# Design review: an antibody Fv against a Thalassovita methyltransferase

The target is a Thalassovita protein annotated as a bifunctional 3-demethylubiquinone-9 3-methyltransferase/2-octaprenyl-6-hydroxy phenol methylase, possibly just one domain of it. The site spans the N-terminal helix, a second helix, the loop that follows it and neighbouring strands.

Target sequence: MTATSDHDQLYSKHAPRWHQRLGRLGYTRAYDHLMAQLPPLPDQARVLDIGTGSGAFAASFAKQAPANCQLTLADPNPEMRREAAAQSQDWPQTVQITDAKLGDPLGQYDILLCAHVLEHLEIPPALTWLHQSLTPGGTLVLALSRPHWCTALIRWRWGHRAYRPDQARDHLAAAGFRDIQLIPFPSGPPYRTSHGYIARR

Starting Fv: VH: EVQLVESGGGLVQPGGSLRLSCAASGFTFSGYGMNWVRQAPGKGLEWVSYIKRKGKVTYYADSVKGRFTISRDNAKNSLYLQMNSLRAEDTAVYYCARLSLGKNYNPVMDHWGQGTLVTVSS VL: DIQLTQSPSSLSASVGDRVTITCQASQDIFKNLNWYQQKPGKAPKLLIYDAKYLQTGVPSRFSGSGSGTDFTFTISSLQPEDIATYYCQQNYNQRSMTFGGGTKVEIK

Backbone model:
């Protein structure tokens, strides 16, 4: 395929996605709340969203980030990369999209965004990789599932992991993160199923 | 057939101004980002500026920041480069180029115009 | 800014020869490298994008490879119509999409 053909495929696939976005409205507010808690960002910060999915977590970051940040949105799933490309097309920041996954050698970043990726992985090596992928003093912004009756059926049915805040803090500390902040999501479904965390290298 | 036709080049004195245009046809102009790229006589290619498809996001090479302004009119299928405070080193053929998305959706210059010459000389 | 160093700056080869041009980036740019052909008096033409993919209509004798900092462009069997200057270009940093210095290819 050519560059022109890939461009056309992007546009032909946009229409079904707006229905899915309406269903995600509550998580958008939760993500915006989390990003609002970030300390001032360095100018020209290099930012990686590992496991970006549709780009929703990065979108909330981009709303508040300086226009001169450089964003990399990484997901091994080509359907997700297509959604992330559509999401990020008009952002003021530069956006690179890549097929990398957690564990790949991607260099170091000032800010790492990681939403709902760790529930599918062994935590100690994944957090070690995240820690090593930050520049000294860099910031991790993390969203994790929490134990709740809403998540118990999902955990039981699909084997997804969920973490209490004390478990998450212990894992982050063991990997070498400092200044670990719990950022509860606003009330509603995101509050019942997830917590945000901000941590420093 | 994708076509890009530049115009507005000419001779201008240092400190002067010119406005370049690029007329686009054969594709949906509003769906694509655009670049300006220049080439000084006998020299290589130099990226000048990038404008995203809606015209609200722009980037510039350091050598032209503050002096050049890229813009577009999607209703007229036209790309523009306003060049102010021109210097001798701005003398070049100026190309417009359409940006398509590559395999990982990063911008790639897949079609180029034939260029318009700008000469900055006393 | 990301600097791209092309080698050689010029070369002469016979019809049918294999021609190789290299491009070295000053930092890791992954696979974000494109190759353009510019014939004398003409606009550049995209040949290779994302290090290795051929643009539509480009003959299969052209190929590209590499990632990270070291990239290679190859013409497997040089033809008379391939007389041109070839440029590498990175789109990793979209705020400064730099070009290599070019490689002029001539027929002996």
């Amino acid at each position: 395929m050519t560059a022109t053909s890939d461009h056309d495929q992007l546009y032909s696939k946009h229409a079904p996605r707006w229905h899915q976005r309406l269903g995600r409205l509550g998580y958008t507010r939760a993500y915006d709340h989390l990003m609002a808690q970030l300390p001032p960002l360095p100018d020209q910060a290099r930012v990686l969203d590992i496991g970006t999915g549709s780009g929703a977590f990065a979108a909330s970051f981009a709303k508040q980030a300086p226009a001169n940040c450089q964003l990399t949105l990484a997901d091994p799933n080509p359907e997700m990369r297509r959604e992330a490309a559509a999401q990020s097309q008009d952002w003021p920041q530069t956006v690179q999209i890549t097929d990398a996954k957690l564990g790949d050698p991607l260099g170091q970043y000032d800010i790492l965004l990681c939403a709902h990726v760790l529930e599918h992985l062994e935590i100690p090596p994944a957090l070690t990789w995240l820690h090593q992928s930050l520049t000294p003093g860099g910031t991790l912004v993390l969203a994790l599932s929490r134990p709740h009756w809403c998540t118990a059926l999902i955990r039981w049915r699909w084997g997804h992991r969920a973490y209490r805040p004390d478990q998450a803090r212990d894992h982050l500390a063991a990997a070498g993160f400092r200044d670990i902040q719990l950022i509860p999501f606003p009330s509603g479904p995101p509050y019942r199923t997830s917590h945000g965390y901000i941590a420093r290298r | 057939e994708v076509q890009l036709v530049e115009s507005g080049g000419g001779l201008v004195q240092p400190g002067g101004s010119l406005r370049l245009s690029c007329a686009a046809s054969g594709f949906t102009f509003s769906g694509y980002g655009m670049n300006w790229v220049r080439q000084a006589p006998g020299k290589g290619l130099e990226w000048v500026s990038y404008i995203k498809r809606k015209g609200k996001v722009t980037y510039y090479a350091d050598s032209v920041k503050g002096r050049f302004t890229i813009s577009r009119d999607n209703a007229k299928n036209s790309l523009y480069l306003q060049m102010n405070s021109l210097r001798a080193e701005d003398t070049a053929v100026y190309y417009c180029a359409r940006l398509s998305l590559g395999k990982n959706y990063n911008p790639v210059m897949d079609h180029w115009g034939q260029g318009t010459l700008v000469t900055v000389s006393s | 800014d990301i600097q791209l160093t092309q080698s050689p700056s010029s070369l002469s080869a016979s019809v049918g020869d294999r021609v190789t041009i290299t491009c070295q980036a000053s930092q890791d740019i992954f696979k974000n490298l494109n190759w353009y052909q510019q014939k004398p008096g003409k606009a550049p033409k995209l040949l290779i994008y994302d290090a290795k993919y051929l643009q539509t209509g480009v003959p299969s004798r052209f190929s590209g490879s590499g990632s990270g900092t070291d990239f290679t462009f190859t013409i497997s069997s040089l033809q008379p119509e391939d007389i041109a200057t070839y440029y590498c270009q990175q789109n990793y940093n979209q705020r400064s999409m730099t070009f290599g210095g070019g490689t002029k290819v001539e027929i002996k």

Binder residues are marked HC (heavy chain) or LC (light chain), and unmarked residues are the target's. Numbering is sequential along each chain. All structures and binding effects are model predictions, and experiments might show otherwise.

## Round 1

If HC glycine 102 to serine, asparagine 104 to glutamate and aspartate 110 to glutamate are introduced, the predicted verdict is impaired binding. In CDR-H3, HC Asn104 hydrogen-bonds to Arg81. Glutamate could in principle pair with that arginine, but it only grazes Ile97. The other two positions lose faint contacts, while HC Tyr59 loses backbone hydrogen bonds to Gln93 and Thr94. The cost may be spread across these losses.

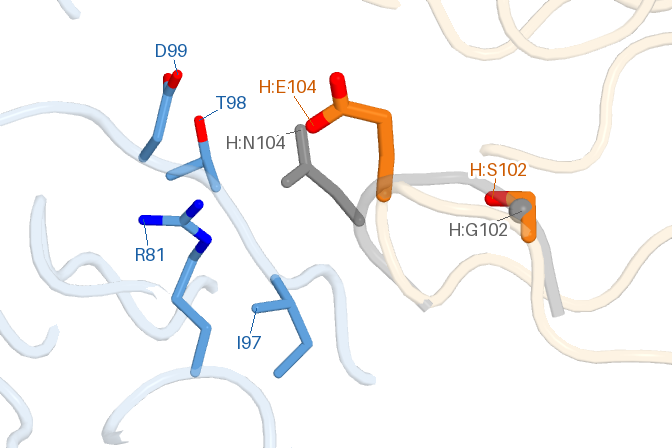
HC asparagine 104 to glutamate and glycine 102 to serine near Arg81 and Ile97, with old side chains gray, new ones orange and target residues blue. Only one of the repeated predictions is pictured each time, with dashes for its possible hydrogen bonds; some don't hold up in repeat predictions, and the text doesn't count them.

## Round 2

Changing HC leucine 99 to histidine, tyrosine 105 to tryptophan and asparagine 106 to tyrosine is predicted to hurt binding badly. In the running best, HC Tyr105 lies against Leu10, Arg81, Arg82 and Ala85, and HC Asn106 hydrogen-bonds to the Ile97 backbone. The variant cannot be placed reliably. Two enlarged neighbours may crowd the tip of CDR-H3.

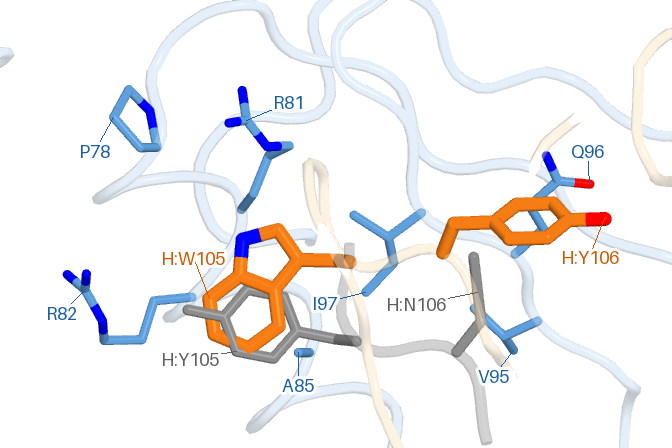
HC tyrosine 105 to tryptophan and asparagine 106 to tyrosine near Arg81, Arg82, Ala85 and Ile97.

## Round 3

HC leucine 101 to histidine, with LC threonine 56 to lysine and glutamine 94 to serine, leaves a much weaker predicted binder. HC Leu101 originally rests against His7, and LC Gln94 reaches from CDR-L3 to hydrogen-bond with the Val95 backbone. Serine may be too short for that bond, but no dependable complex emerges to show it.

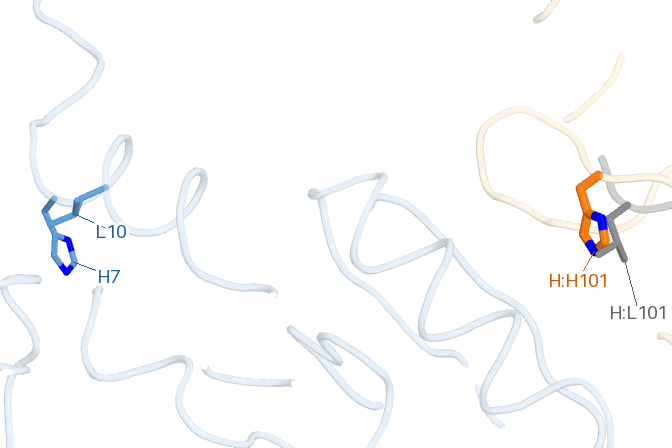
HC leucine 101 to histidine beside His7 and Leu10.

## Round 4

Following HC leucine 101 to phenylalanine, HC tyrosine 105 to tryptophan and LC leucine 54 to arginine, the Fv is expected to bind far more weakly. Its placement is again uncertain. LC Leu54 has no stable contact to lose, so suspicion falls on the larger CDR-H3 rings, which must fit against the target's helices.

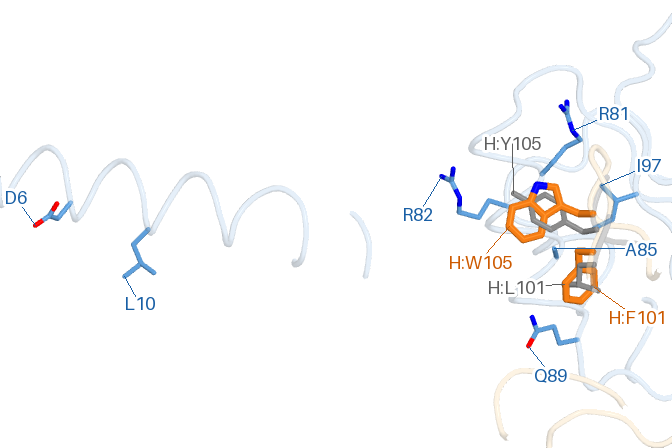
HC tyrosine 105 to tryptophan and leucine 101 to phenylalanine near Leu10, Arg81, Arg82 and Ala85.

## Round 5

With HC leucine 99 to phenylalanine and LC phenylalanine 30 to leucine installed, the model finds a superior binder. In CDR-L1, firm contact with Leu106 gives way to light contact with Thr72 and Leu106, while HC Phe99 makes no lasting contact. The Fv shifts, giving up contacts with His7 and Tyr11, as LC Asn32 gains a hydrogen bond to Gln96 and HC Asn106 settles against Ile97. A better seat on that strand may explain the gain. Both mutations enter the running best.

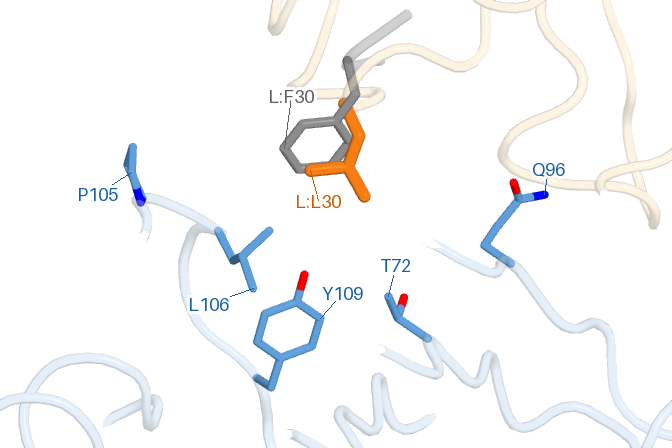
LC phenylalanine 30 to leucine beside Thr72 and Leu106.

## Round 6

Relative to the running best, HC tyrosine 32 to leucine, HC phenylalanine 99 to leucine and LC arginine 95 to alanine strengthen the predicted association. HC Leu32 in CDR-H1 just reaches His7, and HC position 99 reverts without gaining a contact. LC Arg95 hydrogen-bonds to the Ala67 backbone and leans on Asn68 and Thr94, whereas alanine merely brushes Thr94. The contacts do not explain the improvement, but the arginine is evidently dispensable here. All three mutations carry forward.

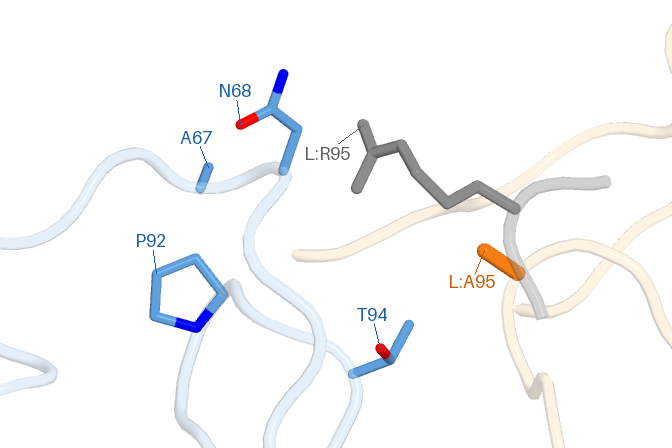
LC arginine 95 to alanine near Ala67, Asn68 and Thr94.

## Round 7

If HC arginine 53 to glutamine, glycine 102 to isoleucine and asparagine 106 to tyrosine are introduced, the computed verdict is severe impairment. HC Arg53 in CDR-H2 forms a salt bridge with Asp90 and hydrogen bonds with Tyr11 and Gln89. Neutral glutamine cannot keep the salt bridge, and the other mutations add bulk to CDR-H3. Any of these could account for the lack of a credible complex.

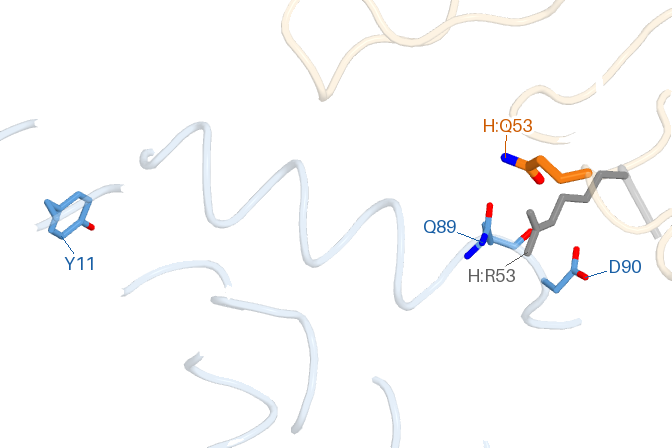
HC arginine 53 to glutamine beside Tyr11, Gln89 and Asp90.

## Round 8

The combination of HC asparagine 104 to tyrosine, HC asparagine 106 to valine and LC alanine 95 to tryptophan greatly hurts predicted binding. It removes the amides at two positions that hydrogen-bond to Arg81 and the Ile97 backbone, and adds a large ring near Thr94. The model finds no convincing arrangement, so lost bonds and crowding remain possible explanations.

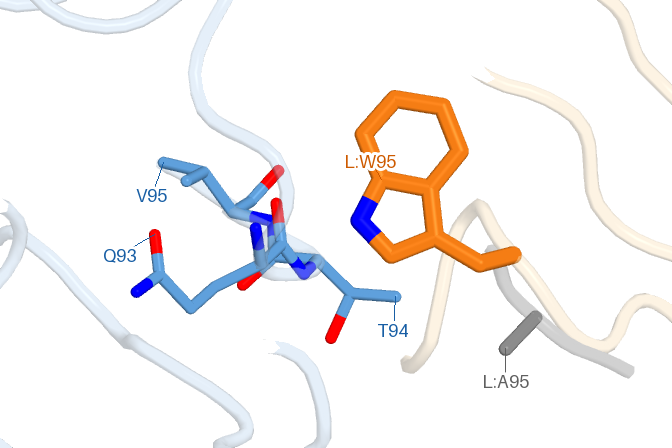
LC alanine 95 to tryptophan near Gln93, Thr94 and Val95, with the variant overlaid on the earlier design's pose.

## Round 9

HC serine 100 to glutamate and tyrosine 105 to glycine leave a roughly equal binder in the model. Neither residue at HC position 100 holds a contact. Glycine gives up the ring's broad contact with the helices and only skims Ala85 and Ile97. The Fv shifts, LC Lys31 forms a salt bridge with Asp99, and HC Asn106 meets Ile97, which may compensate. The running best is unchanged.

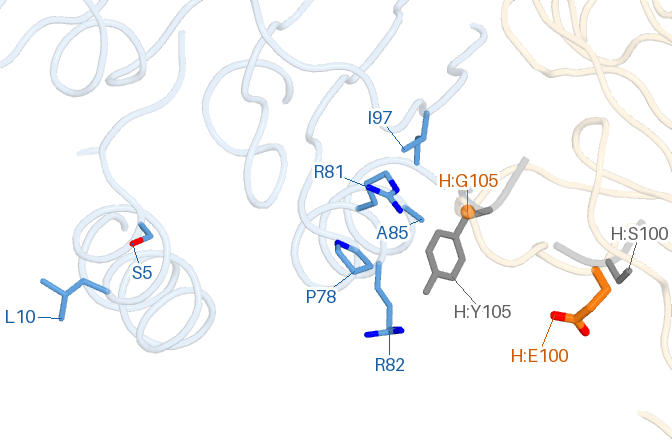
HC tyrosine 105 to glycine and serine 100 to glutamate, with Leu10, Arg81, Arg82, Ala85 and Ile97.

## Round 10

Following HC glycine 33 to alanine, HC aspartate 110 to valine and LC methionine 97 to tyrosine, the Fv is predicted to bind more strongly. None of these positions holds a target contact before or after. Elsewhere, HC Leu32 now rests against Asp6, and HC Asn106 shifts its packing from Gln96 to Ile97. The effect is probably indirect, perhaps through support of the loops. All three join the running best.

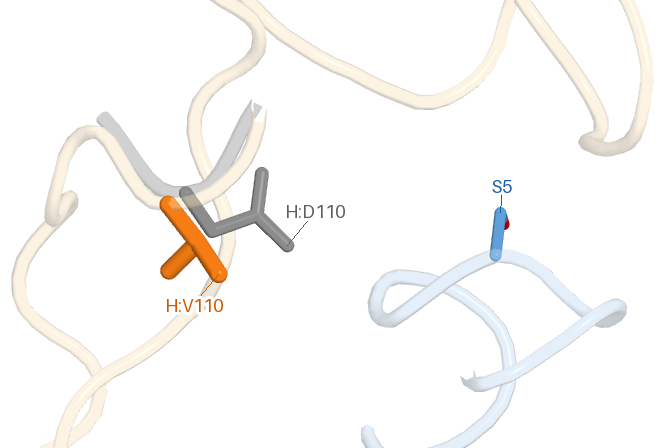
HC aspartate 110 to valine, shown with Ser5.

## Round 11

With HC leucine 32 to glutamate and LC leucine 30 to methionine installed, the modelled binder proves about equivalent. Methionine, also flexible and nonpolar, keeps the leucine's contacts with Thr98 and Leu106. Glutamate loses contact with Asp6, as like charges might suggest. The HC Arg53 bond to Tyr11 and the HC Leu101 contact with Leu10 also go, at little apparent net cost. Neither mutation is kept.

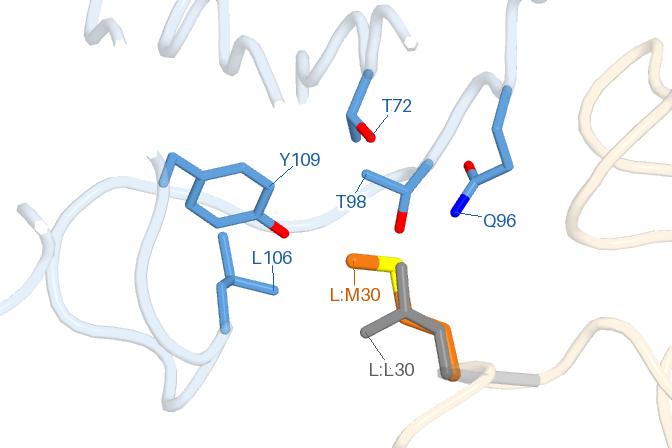
LC leucine 30 to methionine beside Thr98 and Leu106.

## Round 12

Relative to the running best, HC serine 100 to asparagine and LC glutamine 94 to leucine weaken the computed association. HC position 100 trades a hydrogen bond to Asp6 for contact with Met1 and a bond to the Ala3 backbone. LC Leu94, lacking an amide, loses the bond to the Val95 backbone, and HC Lys52 loses its bond to the Gln93 backbone. New contacts with the probably mobile N-terminus seem a poor exchange. The running best stands.

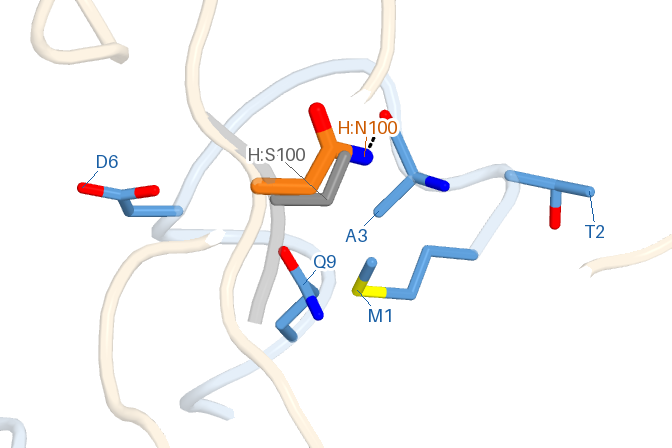
HC serine 100 to asparagine near Met1, Ala3 and Asp6.

## Round 13

If HC threonine 28 to alanine, leucine 32 to valine and serine 100 to proline are introduced, the expected verdict is heavy impairment. All three face the N-terminal helix, with HC Thr28 against His7 and the others at Asp6. Shorter side chains may lose their reach, while proline removes a hydroxyl and constrains CDR-H3. No trustworthy structure separates these effects.

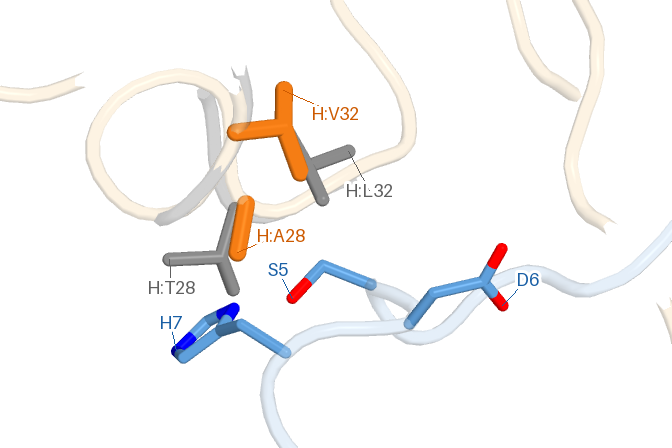
HC leucine 32 to valine and threonine 28 to alanine near Asp6 and His7, with the variant overlaid on the earlier design's pose.

## Round 14

Changing HC tyrosine 105 to isoleucine and LC tyrosine 92 to leucine is predicted to hurt binding sharply, leaving the docking unresolved. The HC ring covers Arg81, Arg82 and Ala85. The LC tyrosine in CDR-L3 lies against Gln96 and hydrogen-bonds to Arg46, a bond leucine's side chain cannot make. Either loss could contribute.

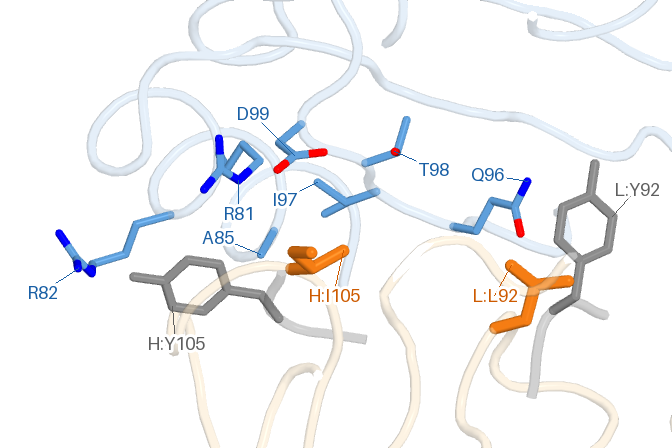
HC tyrosine 105 to isoleucine and LC tyrosine 92 to leucine near Arg81, Arg82, Ala85 and Gln96.

## Round 15

HC tyrosine 105 to isoleucine with LC leucine 30 to phenylalanine leaves a far weaker predicted binder, with no reliable placement. Phenylalanine was accommodated beside Leu106 at the start, so isoleucine is the likelier cause, though it is never tested alone. Since glycine was tolerated in round 9, an awkward branched shape may matter more than the missing ring.

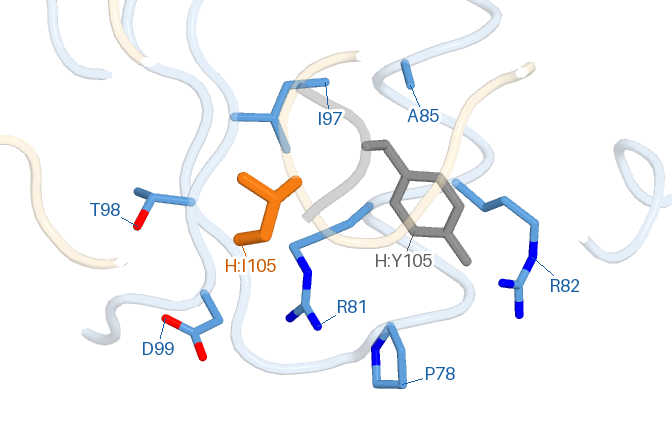
HC tyrosine 105 to isoleucine beside Arg81, Arg82 and Ala85.

## The resulting design

The overall best comes from round 10, with a confidently modelled interface and far better predicted binding than the start. It carries HC Leu32, Ala33 and Val110, and LC Leu30, Ala95 and Tyr97.

Final Fv: VH: EVQLVESGGGLVQPGGSLRLSCAASGFTFSGLAMNWVRQAPGKGLEWVSYIKRKGKVTYYADSVKGRFTISRDNAKNSLYLQMNSLRAEDTAVYYCARLSLGKNYNPVMVHWGQGTLVTVSS VL: DIQLTQSPSSLSASVGDRVTITCQASQDILKNLNWYQQKPGKAPKLLIYDAKYLQTGVPSRFSGSGSGTDFTFTISSLQPEDIATYYCQQNYNQASYTFGGGTKVEIK

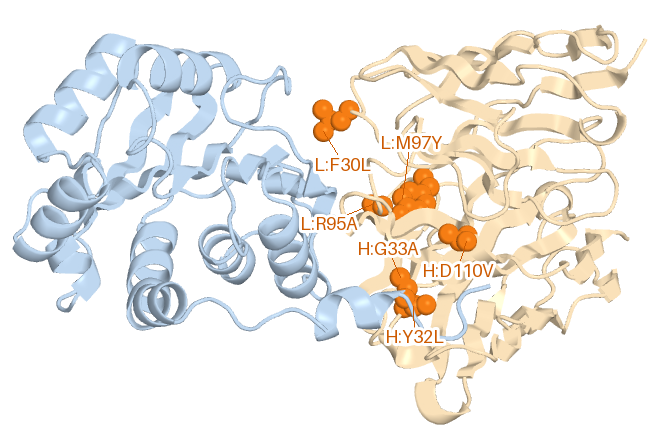
The final complex, with the target pale blue, the binder pale orange and side chains that differ from the start as orange spheres.

## What this target wants

The predictions favor a polar grip on the stretch from Asp90 to Ile97. Positively charged HC Arg53 and Lys54 pair with Asp90. HC Lys52, Tyr59 and Asn106 and LC Gln94 hydrogen-bond to exposed backbone, LC Asn32 bonds to Gln96, and LC Tyr92 reaches Arg46.

Along the helices, they favor HC Ser100 and Leu101 at Asp6, and HC Asn104 and Tyr105 at Arg81. Leucine or methionine suits LC position 30 beside Leu106, and alanine suffices at LC position 95. Nonpolar or aromatic residues at HC positions 33 and 110 and LC position 97 appear to help indirectly as a set.

The modelled outcomes argue against rings at HC position 101, tryptophan or isoleucine at HC position 105, and replacing HC Asn104, HC Asn106 or LC Gln94. Every round combines mutations, so these preferences are inferences from shared outcomes.